# Antibody variants against a carboxypeptidase regulatory-like domain-containing protein

The target, a carboxypeptidase regulatory-like domain-containing protein from Planctomycetaceae (possibly one domain of it): MKSLLFITSVFLGLNLSGCGSEATGPERVIVTGSVTFDGKPVSQGEIWFIPAAGREAPQAGAIIKEGQYRVENKGGVPIGACQVKITAERPQEEVKIVSDGGPEEIPTTQYLPPRFNEKTELTTDIQSGSDPVRKDFDLKS

The starting antibody Fv, numbered sequentially along each chain (H: heavy, L: light; target residues have no prefix): VH: QVQLQQWGAGLLKPSETLSLTCAVYGGSFSGYYWSWIRQPPGKGLEWIGEINDSGRTNYNPSLKSRVTMSVDTSKNQFSLKVSSVTAADTAVYFCARESEDFYYMDVWGKGTTVTVSS VL: QSVLTQPPSASGTPGQRVSISCSGSSSLIEFSYVWWYQQLPGTAPKLLIFNNNKRPSGVPDRFSGSKSGTSASLAISGLRSEDEADYYCAALRNITESLVFGTGTKVTVL

All structures and outcomes below come from a structural model, so they are plausible predictions that no experiment has checked.

## Step 1: H:Y33→K + L:F31→G

Two aromatic residues are replaced: H:Y33, which rests against target K74, and L:F31, which covers W48, K85 and T87 on the target's strands. Predicted binding is reduced, and the start remains the working design. The model cannot place this variant reliably. Lost ring packing or a lysine facing K74 could be responsible, but the two changes cannot be separated.

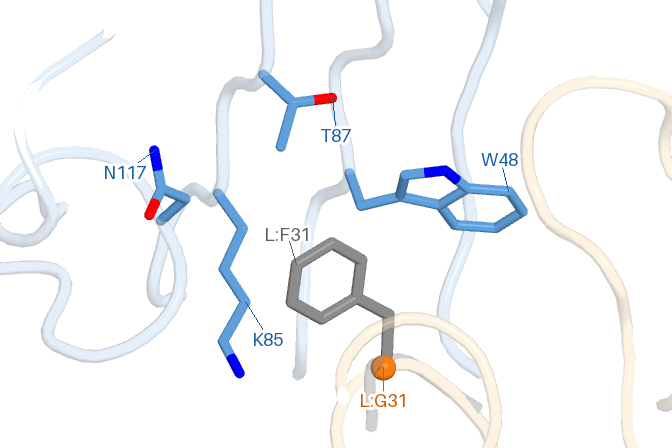
L:F31→G beside W48, K85, T87 and N117, with the old side chain gray, the new residue orange and target residues blue. Throughout, dashed lines are the polar contacts of just the one model drawn; a bond that most other predictions lack is treated as absent in the text.

## Step 2: H:F102→D

H:F102, in CDR-H3, lies against the target loop at A57 and P58. The aspartate variant ranks far higher and becomes the working design.

H:D102 still touches P58 and adds a backbone hydrogen bond to K74, as does H:S99. The antibody shifts, bringing L:I95 onto W48 and G61, while H:Y33 and H:E50 let go of K74. A small acidic residue probably helps the loop settle beside this lysine more easily than a bulky ring does.

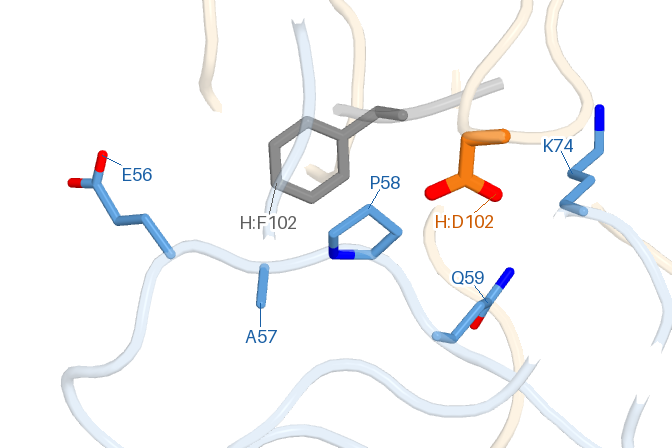
H:F102→D with target E56, A57, P58, Q59 and K74.

## Step 3: H:E100→N

In the working design, H:E100 makes a backbone hydrogen bond to K74. Predicted binding is essentially unchanged with asparagine, and the change is not kept. The pose moves and H:N100 only grazes K74, suggesting that the glutamate's charge contributes little.

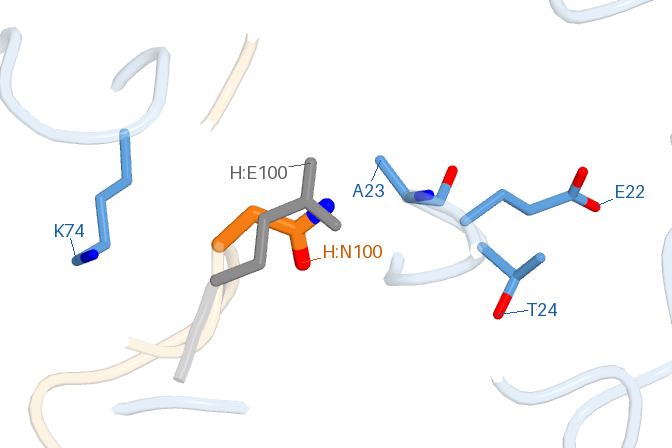
H:E100→N with target E22, A23, T24 and K74.

## Step 4: L:I95→S

L:I95, in CDR-L3, spreads over the strand surface around E46, W48, A60, G61 and A62. Serine underperforms in silico. It just brushes E46 and I63, and in the altered pose L:N94 moves onto W48 and A62 while L:S32 hydrogen-bonds to Q59. These contacts apparently cannot replace the cover given by a branched hydrophobic side chain.

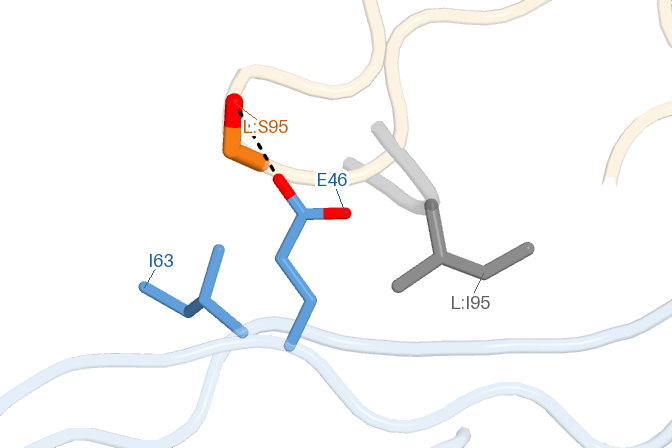
L:I95→S near target E46 and I63, with the old binder superimposed on the new pose.

## Step 5: H:E100→N + L:N94→L

The replacement of H:E100, with its backbone bond to K74, is now paired with a change at L:N94, which only skims E46 and W48. Predicted binding is improved, and both changes enter the working design.

L:L94 settles against E46, W48, G61 and A62, taking over much of that patch from L:I95 as the pose adjusts. H:N100 makes only glancing contacts. Since H:E100→N alone is neutral, the gain probably comes from leucine, whose nonpolar surface suits the tryptophan and its small neighbours.

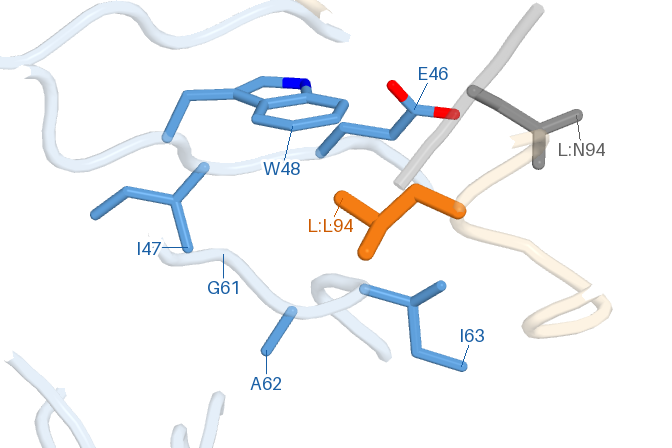
L:N94→L with target E46, W48, G61, A62 and I63.

## Step 6: L:Y33→W

L:Y33 lies along P58 and Q59, hydrogen-bonding to the A57 backbone and making a backbone bond with Q59. Tryptophan is inferior by the score. It keeps the packing but neither hydrogen bond, and H:D101 comes away from P58. This loop seems to favor tyrosine's combination of a ring and a well-placed polar group.

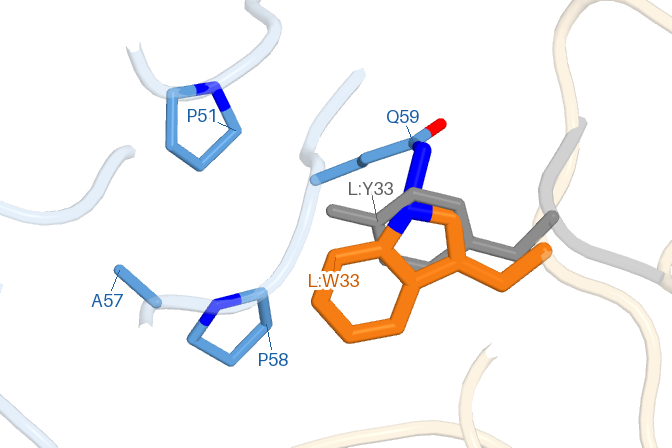
L:Y33→W with target P51, A57, P58 and Q59.

## Step 7: H:D101→Q

H:D101 contacts P58 and makes a backbone hydrogen bond to R28. With glutamine, the design ranks lower. The new residue hardly meets P26 and P58, and the R28 bond is gone. K74 regains H:Y33 and H:E50 but loses its backbone bonds with H:S99 and H:D102, so the longer side chain may unseat CDR-H3.

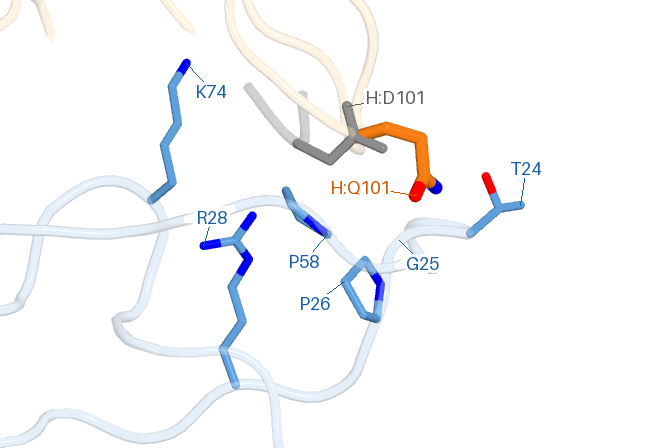
H:D101→Q with target P26, R28, P58 and K74.

## Step 8: L:F31→W

L:F31 now sits among W48, K85, T87 and N117. Enlarging its ring sharply reduces predicted binding. Tryptophan touches the same residues, so the contacts alone do not explain the drop. The pose does shift, perhaps because the indole fits only by displacing the antibody.

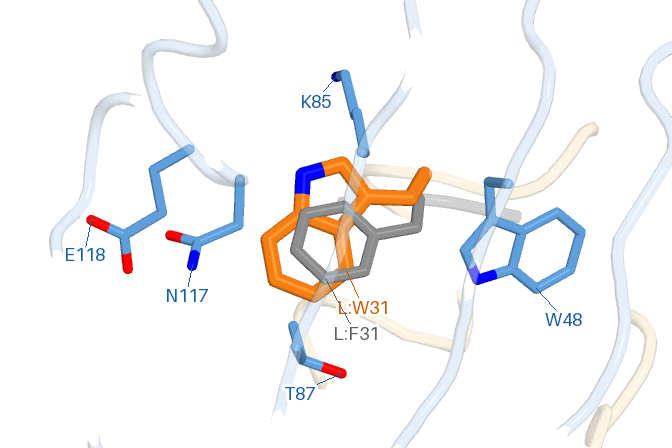
L:F31→W with target W48, K85, T87, N117 and E118.

## Step 9: H:N100→W + H:D101→Q

H:N100 lightly touches A23, T24 and K74, while H:D101 holds R28 and P58. The double variant underperforms by a wide margin in silico.

H:W100 rests on A23, and H:Q101 contacts G25 and P58 and hydrogen-bonds to R28, while L:E97 loses its bond to N73. These reasonable-looking contacts do not account for the result. Glutamine is already unfavorable alone, and a neighbouring tryptophan may crowd the loop further.

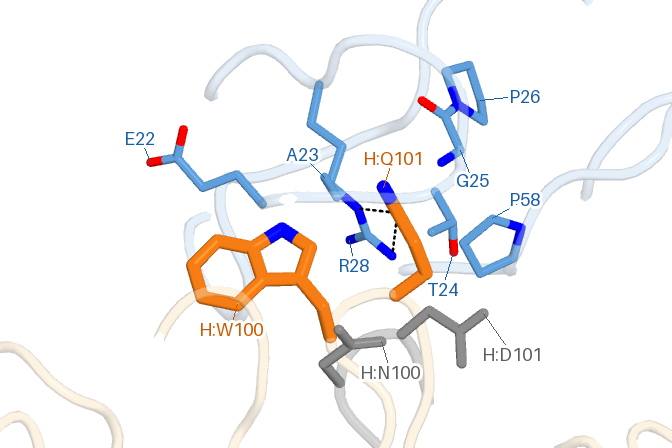
H:N100→W + H:D101→Q with target A23, G25, R28 and P58.

## Step 10: H:D101→K

This change reverses the charge of the aspartate that meets R28 and P58. The variant ranks below the working design. Lysine scarcely reaches P58, the pose moves, and hydrogen bonds to R28, K74 and the A57 backbone are lost. Repulsion from R28 may contribute, but neutral glutamine also ranks lower, which points to side-chain length as a shared problem.

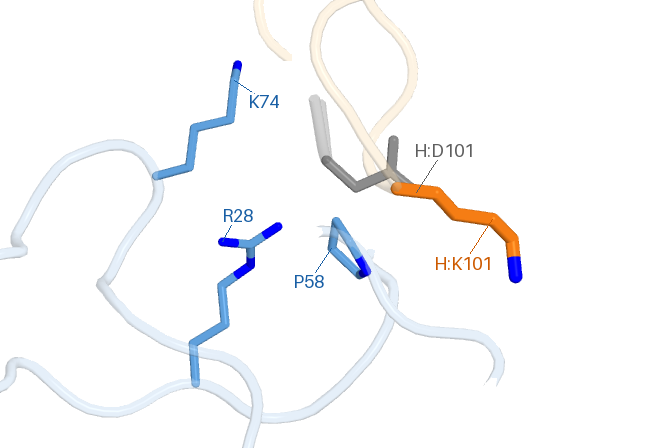
H:D101→K with target R28, P58 and K74.

## Step 11: H:E98→D + H:D102→Y

H:E98 forms a salt bridge with K74, and H:D102 touches P58 and makes a backbone bond to K74. Together, the replacements reduce predicted binding.

H:D98 preserves the bridge. H:Y102 lies on A57 and P58 and hydrogen-bonds to the A57 backbone, but the shifted loop loses its backbone bonds to K74. The resemblance to the original phenylalanine suggests that a ring is unwelcome here, although the shorter acid at H:98 could share the blame.

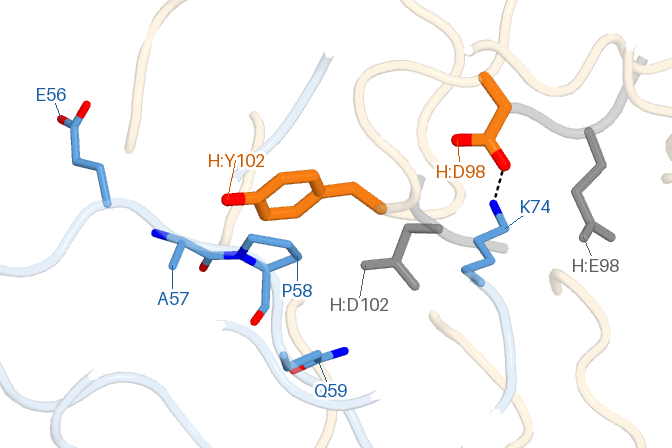
H:E98→D + H:D102→Y with target E56, A57, P58, Q59 and K74.

## Step 12: H:Y103→Q

H:Y103 hydrogen-bonds to N73 and leans on K74. By the score, glutamine is inferior. It makes only slight contact with either residue, and CDR-H3 gives up backbone bonds to K74 as the pose changes. The rigid ring probably supports the lysine's aliphatic stem in a way a flexible amide cannot.

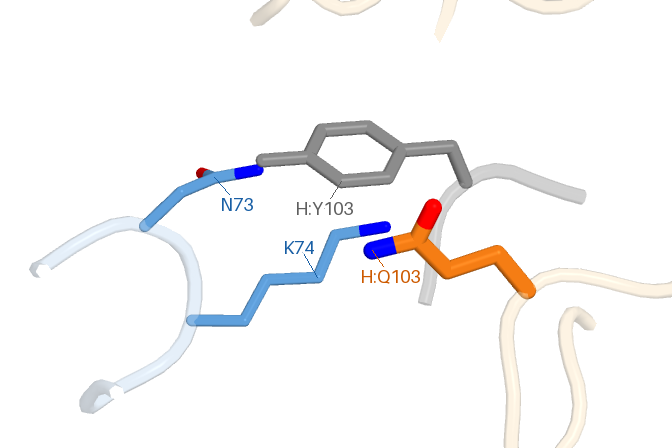
H:Y103→Q with target N73 and K74.

## Step 13: H:R56→T

H:R56, in CDR-H2, only just reaches N73. Threonine ranks about level with it, so the working design keeps arginine. H:T56 has no consistent target contact, as might be expected of a peripheral position that contributes little.

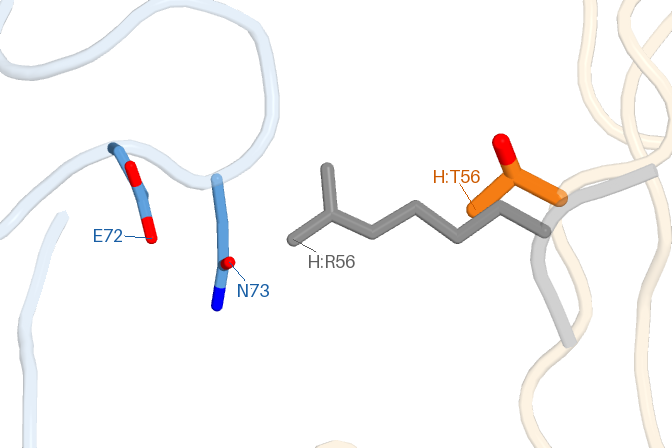
H:R56→T with target E72 and N73.

## Step 14: H:D101→G

Here the side chain is removed from H:D101, which touches P58 and has a backbone bond to R28. Glycine outperforms aspartate in silico and joins the working design.

The R28 bond survives. The antibody shifts so that H:Y32 lies against A23 and T24 and hydrogen-bonds to the A23 backbone, while H:S99 loses its bond to K74. Taken with the glutamine and lysine results, this suggests that the position works through its main chain, and that less bulk or more flexibility lets the heavy chain approach the target loop.

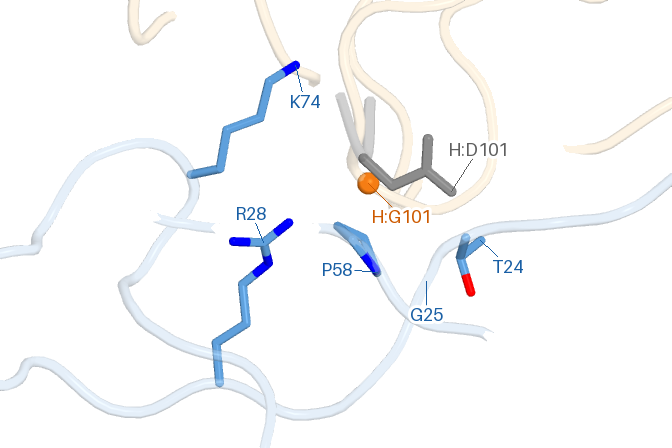
H:D101→G with target T24, G25, R28, P58 and K74.

## Step 15: H:N100→M + L:Y33→T

H:N100 now shares a main-chain hydrogen bond with A23, and L:Y33 still holds A57 through Q59. This pair ranks far lower.

H:M100 touches T24 instead of bonding to A23, L:T33 retains only packing against Q59, and H:Y32 withdraws from A23 and T24 in the new pose. Loosening the hold on two target loops probably explains the large loss, though neither change is tested alone.

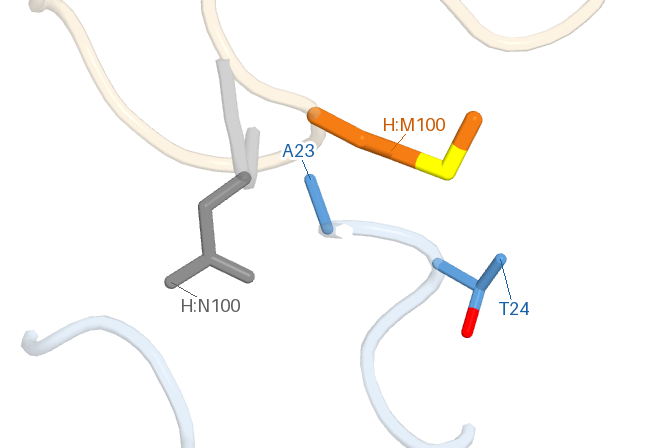
H:N100→M near target A23 and T24, with the old binder superimposed on the new pose.

## Step 16: L:F31→R

L:F31 contacts W48, K85, T87, N117 and E118. Arginine leaves predicted binding about the same and is not carried forward.

L:R31 stays against W48 and T87, adding a salt bridge to E46 and a backbone bond to Q59. L:S27 also bonds to E46, but L:Y33 loses its backbone bond to Q59 and L:K54 its bridge to E56. The gains and losses seem to cancel, and a flexible arginine may fit where rigid tryptophan does not.

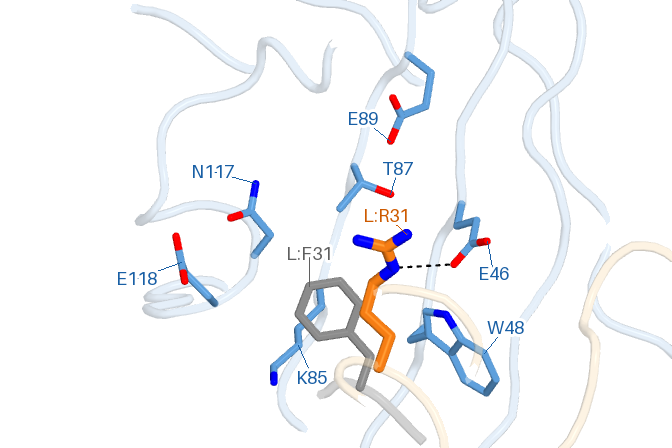
L:F31→R with target E46, W48, K85, T87, N117 and E118.

## H:E100→N + H:D101→G + H:F102→D + L:N94→L together

The best design overall is the working design from step 14, which ranks far above the start and has a confidently predicted interface: VH: QVQLQQWGAGLLKPSETLSLTCAVYGGSFSGYYWSWIRQPPGKGLEWIGEINDSGRTNYNPSLKSRVTMSVDTSKNQFSLKVSSVTAADTAVYFCARESNGDYYMDVWGKGTTVTVSS VL: QSVLTQPPSASGTPGQRVSISCSGSSSLIEFSYVWWYQQLPGTAPKLLIFNNNKRPSGVPDRFSGSKSGTSASLAISGLRSEDEADYYCAALRLITESLVFGTGTKVTVL

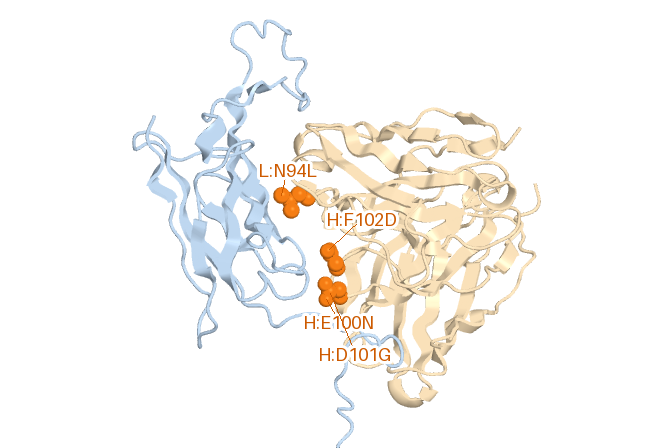
The whole complex, with the target pale blue, the antibody pale orange and side chains that differ from the start as orange spheres.

## What this target wants from a binder

The predictions favor surrounding target K74 with acids and aromatic rings. In the final model, H:E50 and H:E98 form salt bridges to it, while H:Y33 and H:Y103 lie against it. H:Y103 also bonds to N73, and glutamine is a poorer substitute.

Nearby in CDR-H3, they favor small residues: aspartate at H:102 beside P58, and glycine at H:101, whose backbone meets R28. In this arrangement H:Y32 reaches E22 through T24, and H:N100 bonds to A23.

On the strands around W48, the predictions favor hydrophobic cover from leucine at L:94, isoleucine at L:95 and phenylalanine at L:31, where arginine does about as well. Along A57 through Q59, they prefer tyrosine at L:33, which supplies both packing and hydrogen bonds.

They argue against long side chains at H:101, an aromatic ring at H:102, tryptophan at L:31 or L:33, and serine at L:95. Extra bulk appears useful at L:94, where there is surface to cover, while CDR-H3 fares better with room for its backbone to approach the target.